The target was the alginate biosynthesis protein AlgA.

Target sequence: MDQNIEHKIYTRPWGTYQTLKISKTCQVKWIEVNPQSKLSLQKHKKRSEHWVIVKGHPLIIVDKMKKKFSENEHVFIPKEGVHRIENDTDQKVIIVEVQIGSYLGEDDIIRLEDVYGRS

Starting nanobody, numbered sequentially along the chain: QVQLQESGGGLVQAGGSLRLSCAASGRISKNFRMGWFRQAPGKEREFVTAINWKGETSNYADSVKGRFTISRDNAKNTAYLQMNSLKPEDTAVYYCAGREDRKGSLGGRYKYWGQGTQVTVSS

Predicted structure:
Amino acid sequence: MDQNIEHKIYTRPWGTYQTLKISKTCQVKWIEVNPQSKLSLQKHKKRSEHWVIVKGHPLIIVDKMKKKFSENEHVFIPKEGVHRIENDTDQKVIIVEVQIGSYLGEDDIIRLEDVYGRS
Amino acid sequence: QVQLQESGGGLVQAGGSLRLSCAASGRISKNFRMGWFRQAPGKEREFVTAINWKGETSNYADSVKGRFTISRDNAKNTAYLQMNSLKPEDTAVYYCAGREDRKGSLGGRYKYWGQGTQVTVSS
Repeated sequence: MDQNIEHKIYTRPWGTYQTLKISKTCQVKWIEVNPQSKLSLQKHKKRSEHWVIVKGHPLIIVDKMKKKFSENEHVFIPKEGVHRIENDTDQKVIIVEVQIGSYLGEDDIIRLEDVYGRS
Repeated sequence: QVQLQESGGGLVQAGGSLRLSCAASGRISKNFRMGWFRQAPGKEREFVTAINWKGETSNYADSVKGRFTISRDNAKNTAYLQMNSLKPEDTAVYYCAGREDRKGSLGGRYKYWGQGTQVTVSS
């Protein structure tokens, strides 16, 4: 089971994430996206996600939707929804992500376009 | 058409300083934003910092905050990156980049790129 450690900050090429709370069916993450960076296009089979924009103006893809979001807006990502967050600004983007599902391991991530060479 | 040319790279000992310059030429708009990126061997290109035409700076990458300072001279259409307290981890090709800021826009990809200048920080 590829489960994150609560409060540990994980560094990635695009920024950082930190699990604030994890239970059997829910995980809450604080996610920071560096300026001029993007995450891989991905989907998950066993969870949905809710994103709240805390800071900045990310460009977000969910399936056929692609638009810029502003602070205090929210986005729902269904199970199997193809999604990506991109920060094409010179300022950091921060989101809070609430994952809900039967399995919340990092190995449920399916990357469809991996800009950083991960599989 | 905008062309960017970096200069000032080189070899420096850890703890030392370098000042990079980026001269912009061609059709430079009044809302031209200039920034610095860097790419270490085997790593993704990373945003370092940027400065708009009013002299307002963006965030600095966490790894350089407090050590690097961006500035610009609008009369010369030139941006500078003062790099102090250099570490071996700062070794990279440094790229100058530019874009026109659009009215009401909160971002955008950098459109113009220089050829890059090598900075090597020895132990």

All structures and binding effects here were computed, and none has been checked by experiment.

## Mutant 1

The starting nanobody, the first baseline, received R33Y+G107K. R33 in CDR1 had formed a salt bridge with the target's D90, while G107 in CDR3 had grazed the target's K68, D88 and T89. With these replacements, predicted binding was greatly impaired. No reliable pose emerged, perhaps because of the missing positive charge at 33, the added bulk at 107, or both.

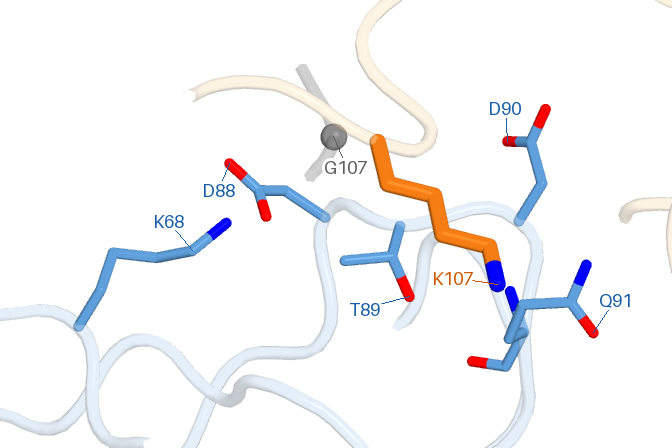
G107K overlaid on the baseline pose near target K68 and D88 through Q91, with the old residue gray, the new orange and the target blue. Each close-up shows one of several predicted models, with close polar atoms joined by dashes; only those that persist from model to model count as bonds in the text.

## Mutant 2

L106I+R109F altered CDR3. L106 had rested against target H57, and R109 had paired with target E86 while lying near the like-charged K38. Compared with the baseline, this mutant was predicted to bind more tightly, and it became the new baseline. I106 kept the H57 contact and added a backbone hydrogen bond to target K68. F109 lay across target Q36, E86, N87 and D88. A neutral ring may have suited this mixed-charge patch better than arginine, although either replacement could have contributed.

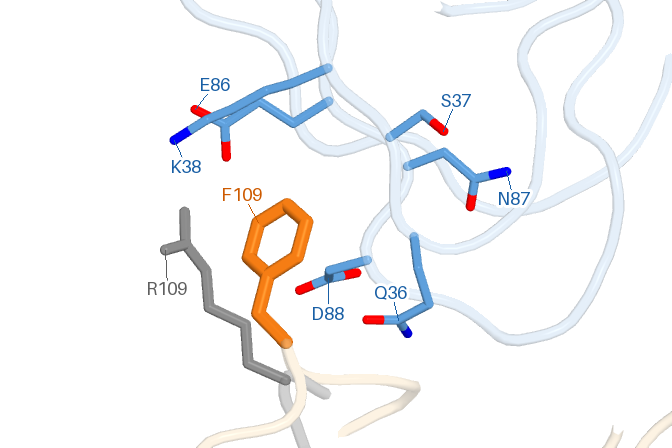
R109F beside target Q36, S37, K38, E86, N87 and D88.

## Mutant 3

In S58G+G107N, the CDR2 serine had packed against and hydrogen-bonded to target D90, and G107 had made only glancing contacts. The result was a large predicted affinity loss. G58 had no lasting contact, N107 leaned on target T89, and the binder's R99 lost its salt bridge to D90. Poorer support for that aspartate was a plausible cause.

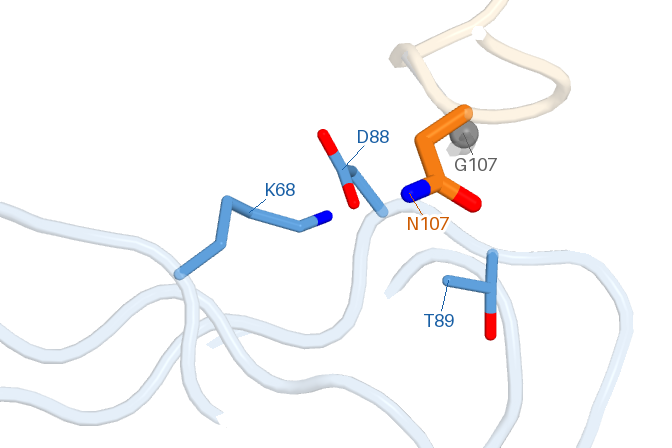
G107N near target K68, D88 and T89.

## Mutant 4

N59Y+F109Q replaced a CDR2 asparagine that had touched target Q91 and hydrogen-bonded to the D90 backbone, along with the ring covering target Q36 and E86 through D88. The predicted effect was weaker binding. Y59 settled against target P35 and K92, Q109 only brushed Q36 and D88, and the binder's S58 let go of D90. The new packing apparently did not repay these losses.

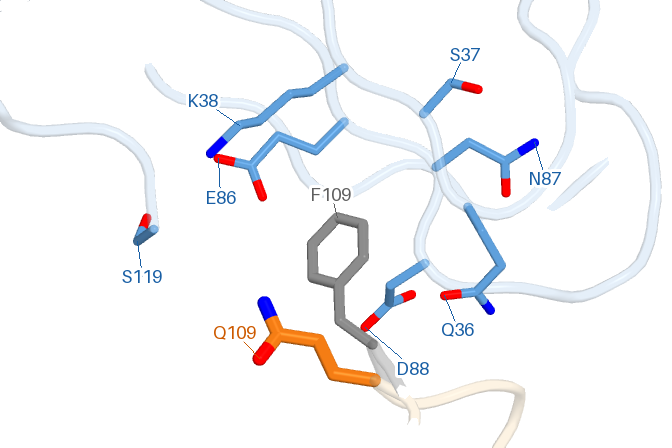
F109Q among target Q36 through K38, E86 through D88, and S119.

## Mutant 5

G108K+Y110S changed CDR3 residues that both made backbone hydrogen bonds to target Q36. G108 had also bonded to target D88, while Y110 had packed on Q36 and D90 and hydrogen-bonded to the latter. Predicted affinity fell far below the baseline, and the complex could not be modeled reliably. Serine was probably too short to stand in for tyrosine, and lysine may have strained the loop.

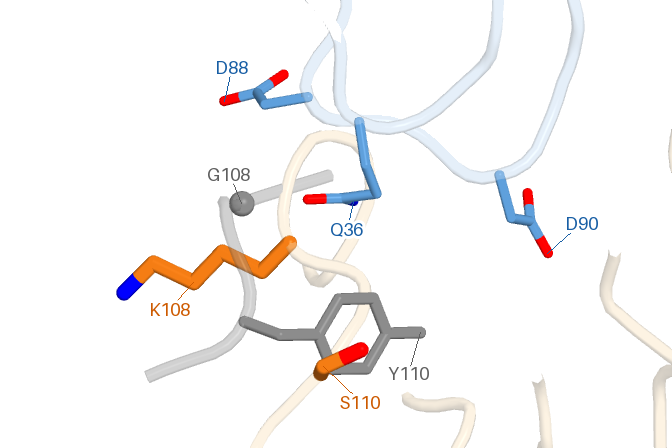
G108K+Y110S with target Q36, D88 and D90.

## Mutant 6

W53S+S105K replaced a CDR2 and a CDR3 residue, neither in sustained contact with the target. Once they were introduced, predicted binding improved, and this mutant became the baseline. The new residues also stayed clear of the target, so their contacts did not explain the gain. In the framework, E44 regained packing on target Y116 and D62 regained a salt bridge to target K92, both lost in mutant 2.

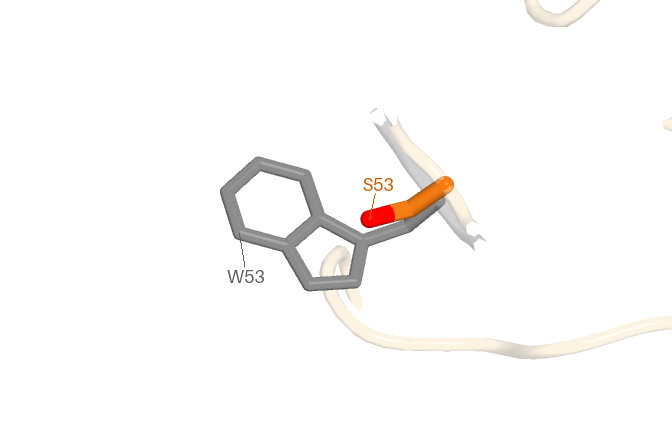
W53S, with no target residue near enough to draw.

## Mutant 7

G107N+F109Y altered the lightly touching glycine and the ring lying over target Q36 and E86 through D88. Relative to the baseline, the pair gave looser predicted binding. N107 met target T89, while Y109 hydrogen-bonded to E86 but packed only on D88. The binder also lost R99's salt bridge to target D90 and backbone bonding from I106 and G108, suggesting that CDR3 sat less well.

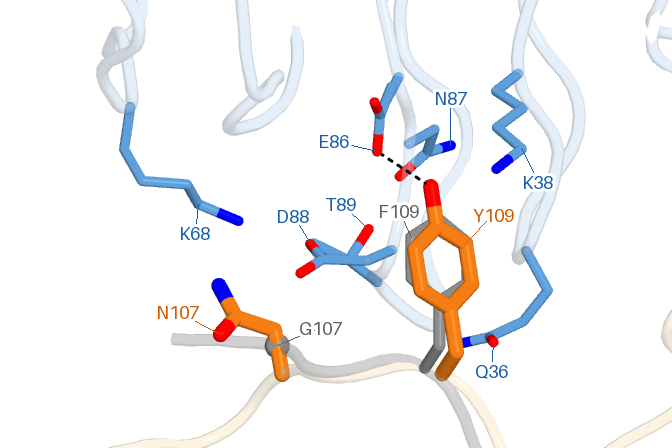
G107N+F109Y near target Q36, K38, K68 and E86 through T89.

## Mutant 8

I106L+F109Y paired the same ring replacement with a reversion at 106, where isoleucine had contacted target H57 and K68. This brought a predicted affinity loss. L106 kept both contacts, whereas Y109 again traded broad packing for a hydrogen bond to target E86. That trade was the likelier cause, though the binder's S58 and N59 also lost contacts with target D90 or Q91.

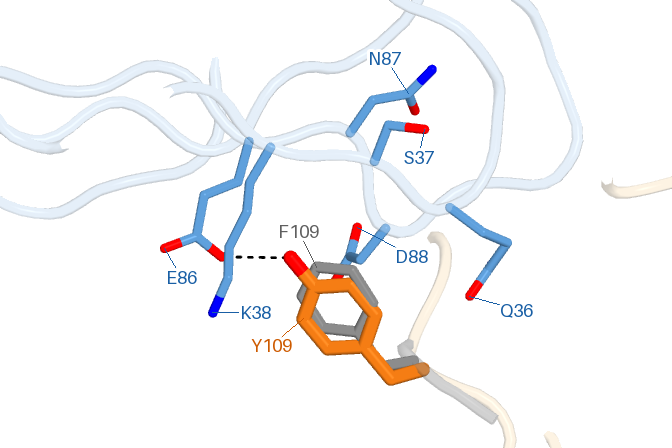
F109Y beside target Q36 through K38 and E86 through D88.

## Mutant 9

G108K+Y110F replaced the glycine bonded to target Q36 and D88 and the tyrosine spanning target Q36 and D90. The computed effect was much weaker binding. K108 kept the bond to Q36 and part of the bonding to D88. F110 held Q36 but no longer touched D90, suggesting that the hydroxyl mattered, although lysine may have shared the blame.

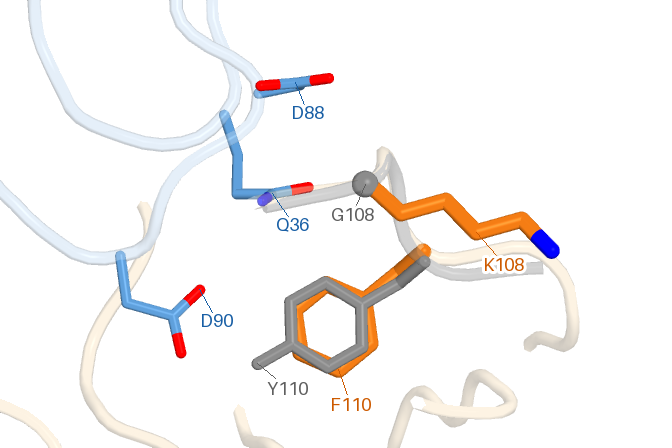
G108K+Y110F with target Q36, D88 and D90.

## Mutant 10

R33H+Y110S changed two partners of target D90, one salt-bridged and the other hydrogen-bonded. Predicted affinity dropped sharply from the baseline, with no dependable pose. Histidine, shorter and mostly neutral, was probably a poor substitute for arginine, and serine lacked tyrosine's reach.

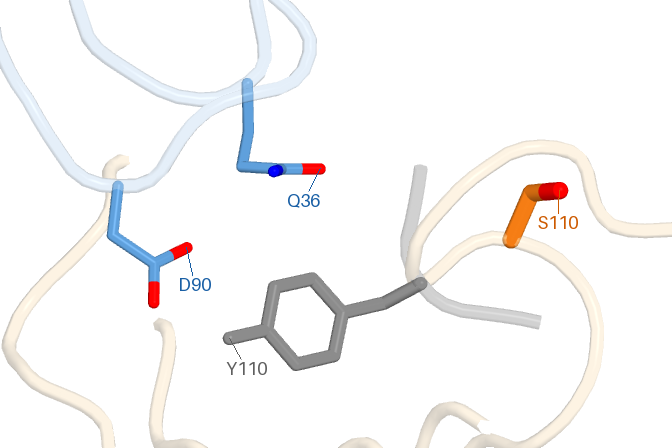
Y110S overlaid on the baseline pose beside target Q36 and D90.

## Mutant 11

S58Y+G108S altered the serine bonded to target D90 and Q91 and the glycine bonded to target Q36 and D88. With both in place, predicted binding was impaired. Y58 kept only its backbone bond to Q91, and S108 lost some bonding to D88, though the binder's R99 gained a bond there. Both sites may have preferred their smaller residues.

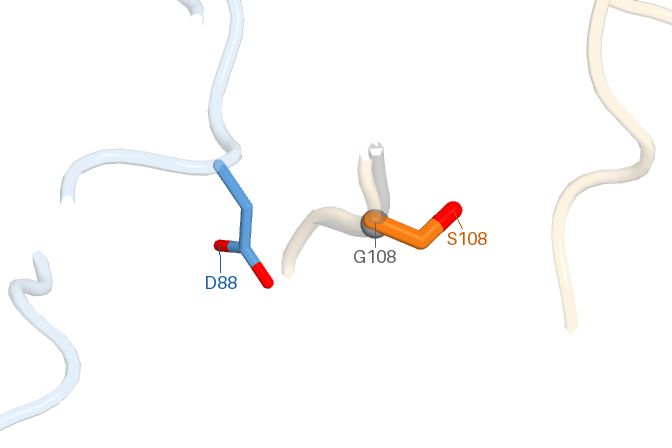
G108S next to target D88.

## Mutant 12

R99G+Y110W replaced the CDR3 arginine salt-bridged to target D90 and the tyrosine contacting target Q36 and D90. Against the baseline, the pair produced far looser predicted binding, and no trustworthy pose was found. Glycine removed a countercharge, and tryptophan probably could not reproduce tyrosine's hydrogen bond.

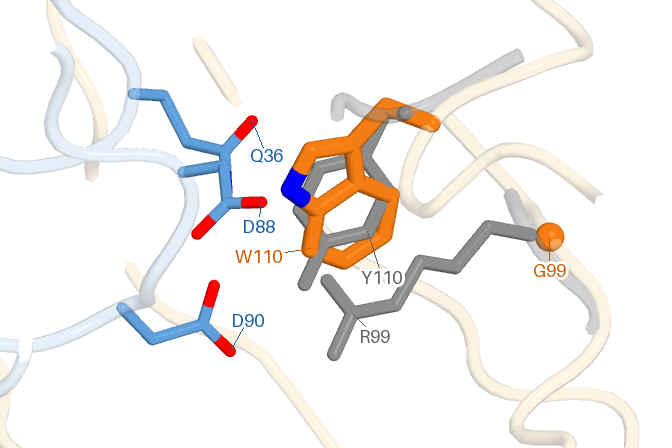
R99G+Y110W overlaid on the baseline pose near target Q36, D88 and D90.

## Mutant 13

K30S+F109R changed a CDR1 lysine with no lasting target contact and the ring packed over target Q36 and E86 through D88. The outcome was a predicted affinity loss. S30 stayed uninvolved, while R109 again bridged to target E86 close to the positive K38. Together with mutant 2, this suggested that phenylalanine's packing was worth more than a salt bridge offset by repulsion.

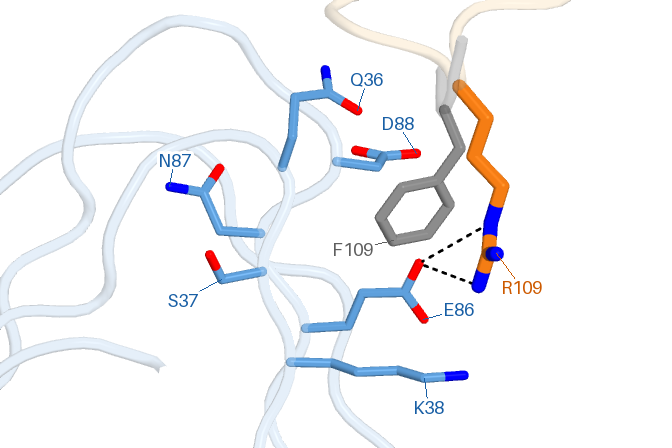
F109R beside target Q36 through K38 and E86 through D88.

## Mutant 14

R33N+G107K replaced an arginine paired with target D90 and the glycine skimming target K68, D88 and T89. Binding was expected to become much weaker. N33 made no stable contact, K107 still only skimmed the surface, and the binder's I106 and G108 lost backbone bonds. Nothing appeared to make up for the missing salt bridge.

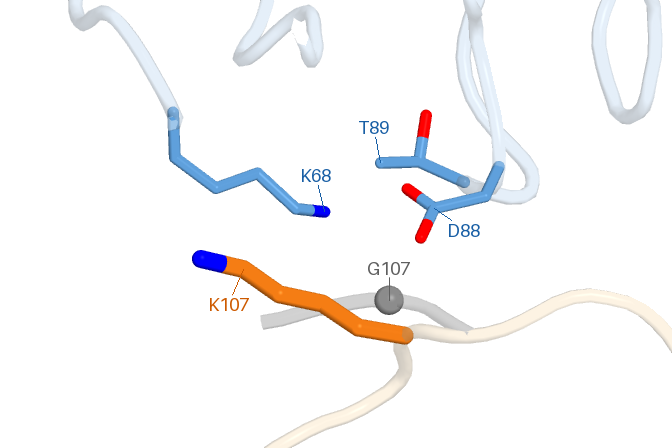
G107K near target K68, D88 and T89.

## Mutant 15

R33Q+S58T altered the arginine bridged to target D90 and the serine contacting target D90 and Q91. Predicted affinity declined from the baseline. T58 preserved serine's contacts and Q33 hydrogen-bonded to D90, but the binder's R99 lost its salt bridge too. Neutral hydrogen bonding seemed an incomplete substitute for charge pairing.

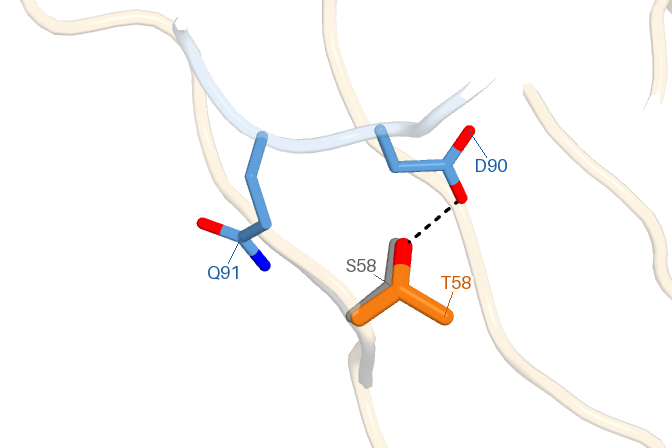
S58T beside target D90 and Q91.

## Mutant 16

N59D+Y110L replaced the asparagine bonded to target Q91 and the D90 backbone, and the tyrosine contacting target Q36 and D90. With these introduced, predicted binding was impaired. The pose shifted, and D59 formed a salt bridge with target K55, contacted K92 and bonded to the D90 backbone. L110 held only Q36, while the binder's F47 and S58 lost contacts with D90, which probably outweighed the new charge pair.

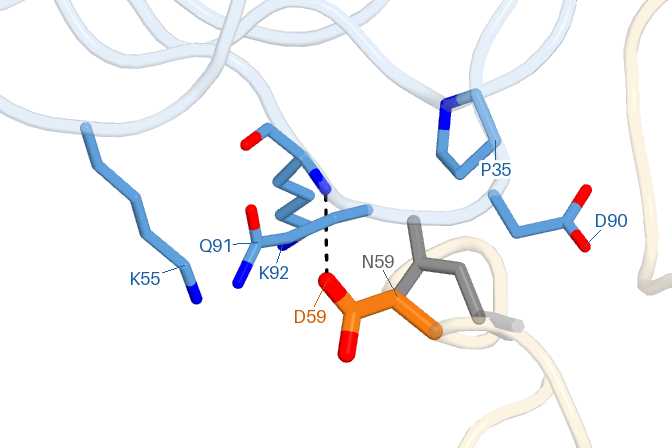
N59D near target P35, K55 and D90 through K92, with the baseline binder overlaid on the new pose.

## The final design

Mutant 6 was the best overall, carrying W53S+S105K+L106I+R109F. It had a confidently modeled interface and was predicted to bind far better than the start.

Final sequence: QVQLQESGGGLVQAGGSLRLSCAASGRISKNFRMGWFRQAPGKEREFVTAINSKGETSNYADSVKGRFTISRDNAKNTAYLQMNSLKPEDTAVYYCAGREDRKGKIGGFYKYWGQGTQVTVSS

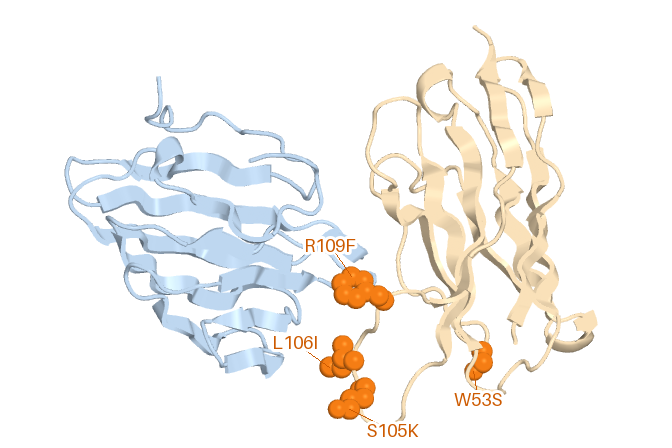
The final complex, with the target pale blue, the binder pale orange and the replaced side chains as orange spheres.

The predictions favored surrounding target D90 with the binder's arginines at 33 and 99, tyrosine at 110, a small hydroxyl side chain at 58 and asparagine at 59. They also favored phenylalanine at 109 over the target's Q36 and E86 through D88, an aliphatic residue at 106 against target H57, and glycines at 107 and 108, where the CDR3 backbone approached the target. Framework F37 and F47 packed against target Q36 and P35, with E44 and D62 adding contacts, though none of these was varied.

Replacements always came in pairs, so individual preferences remained inferences. The predictions argued against stripping charge or hydrogen bonds from around target D90, enlarging the binder's CDR3 glycines, or putting a polar or positive side chain at binder position 109.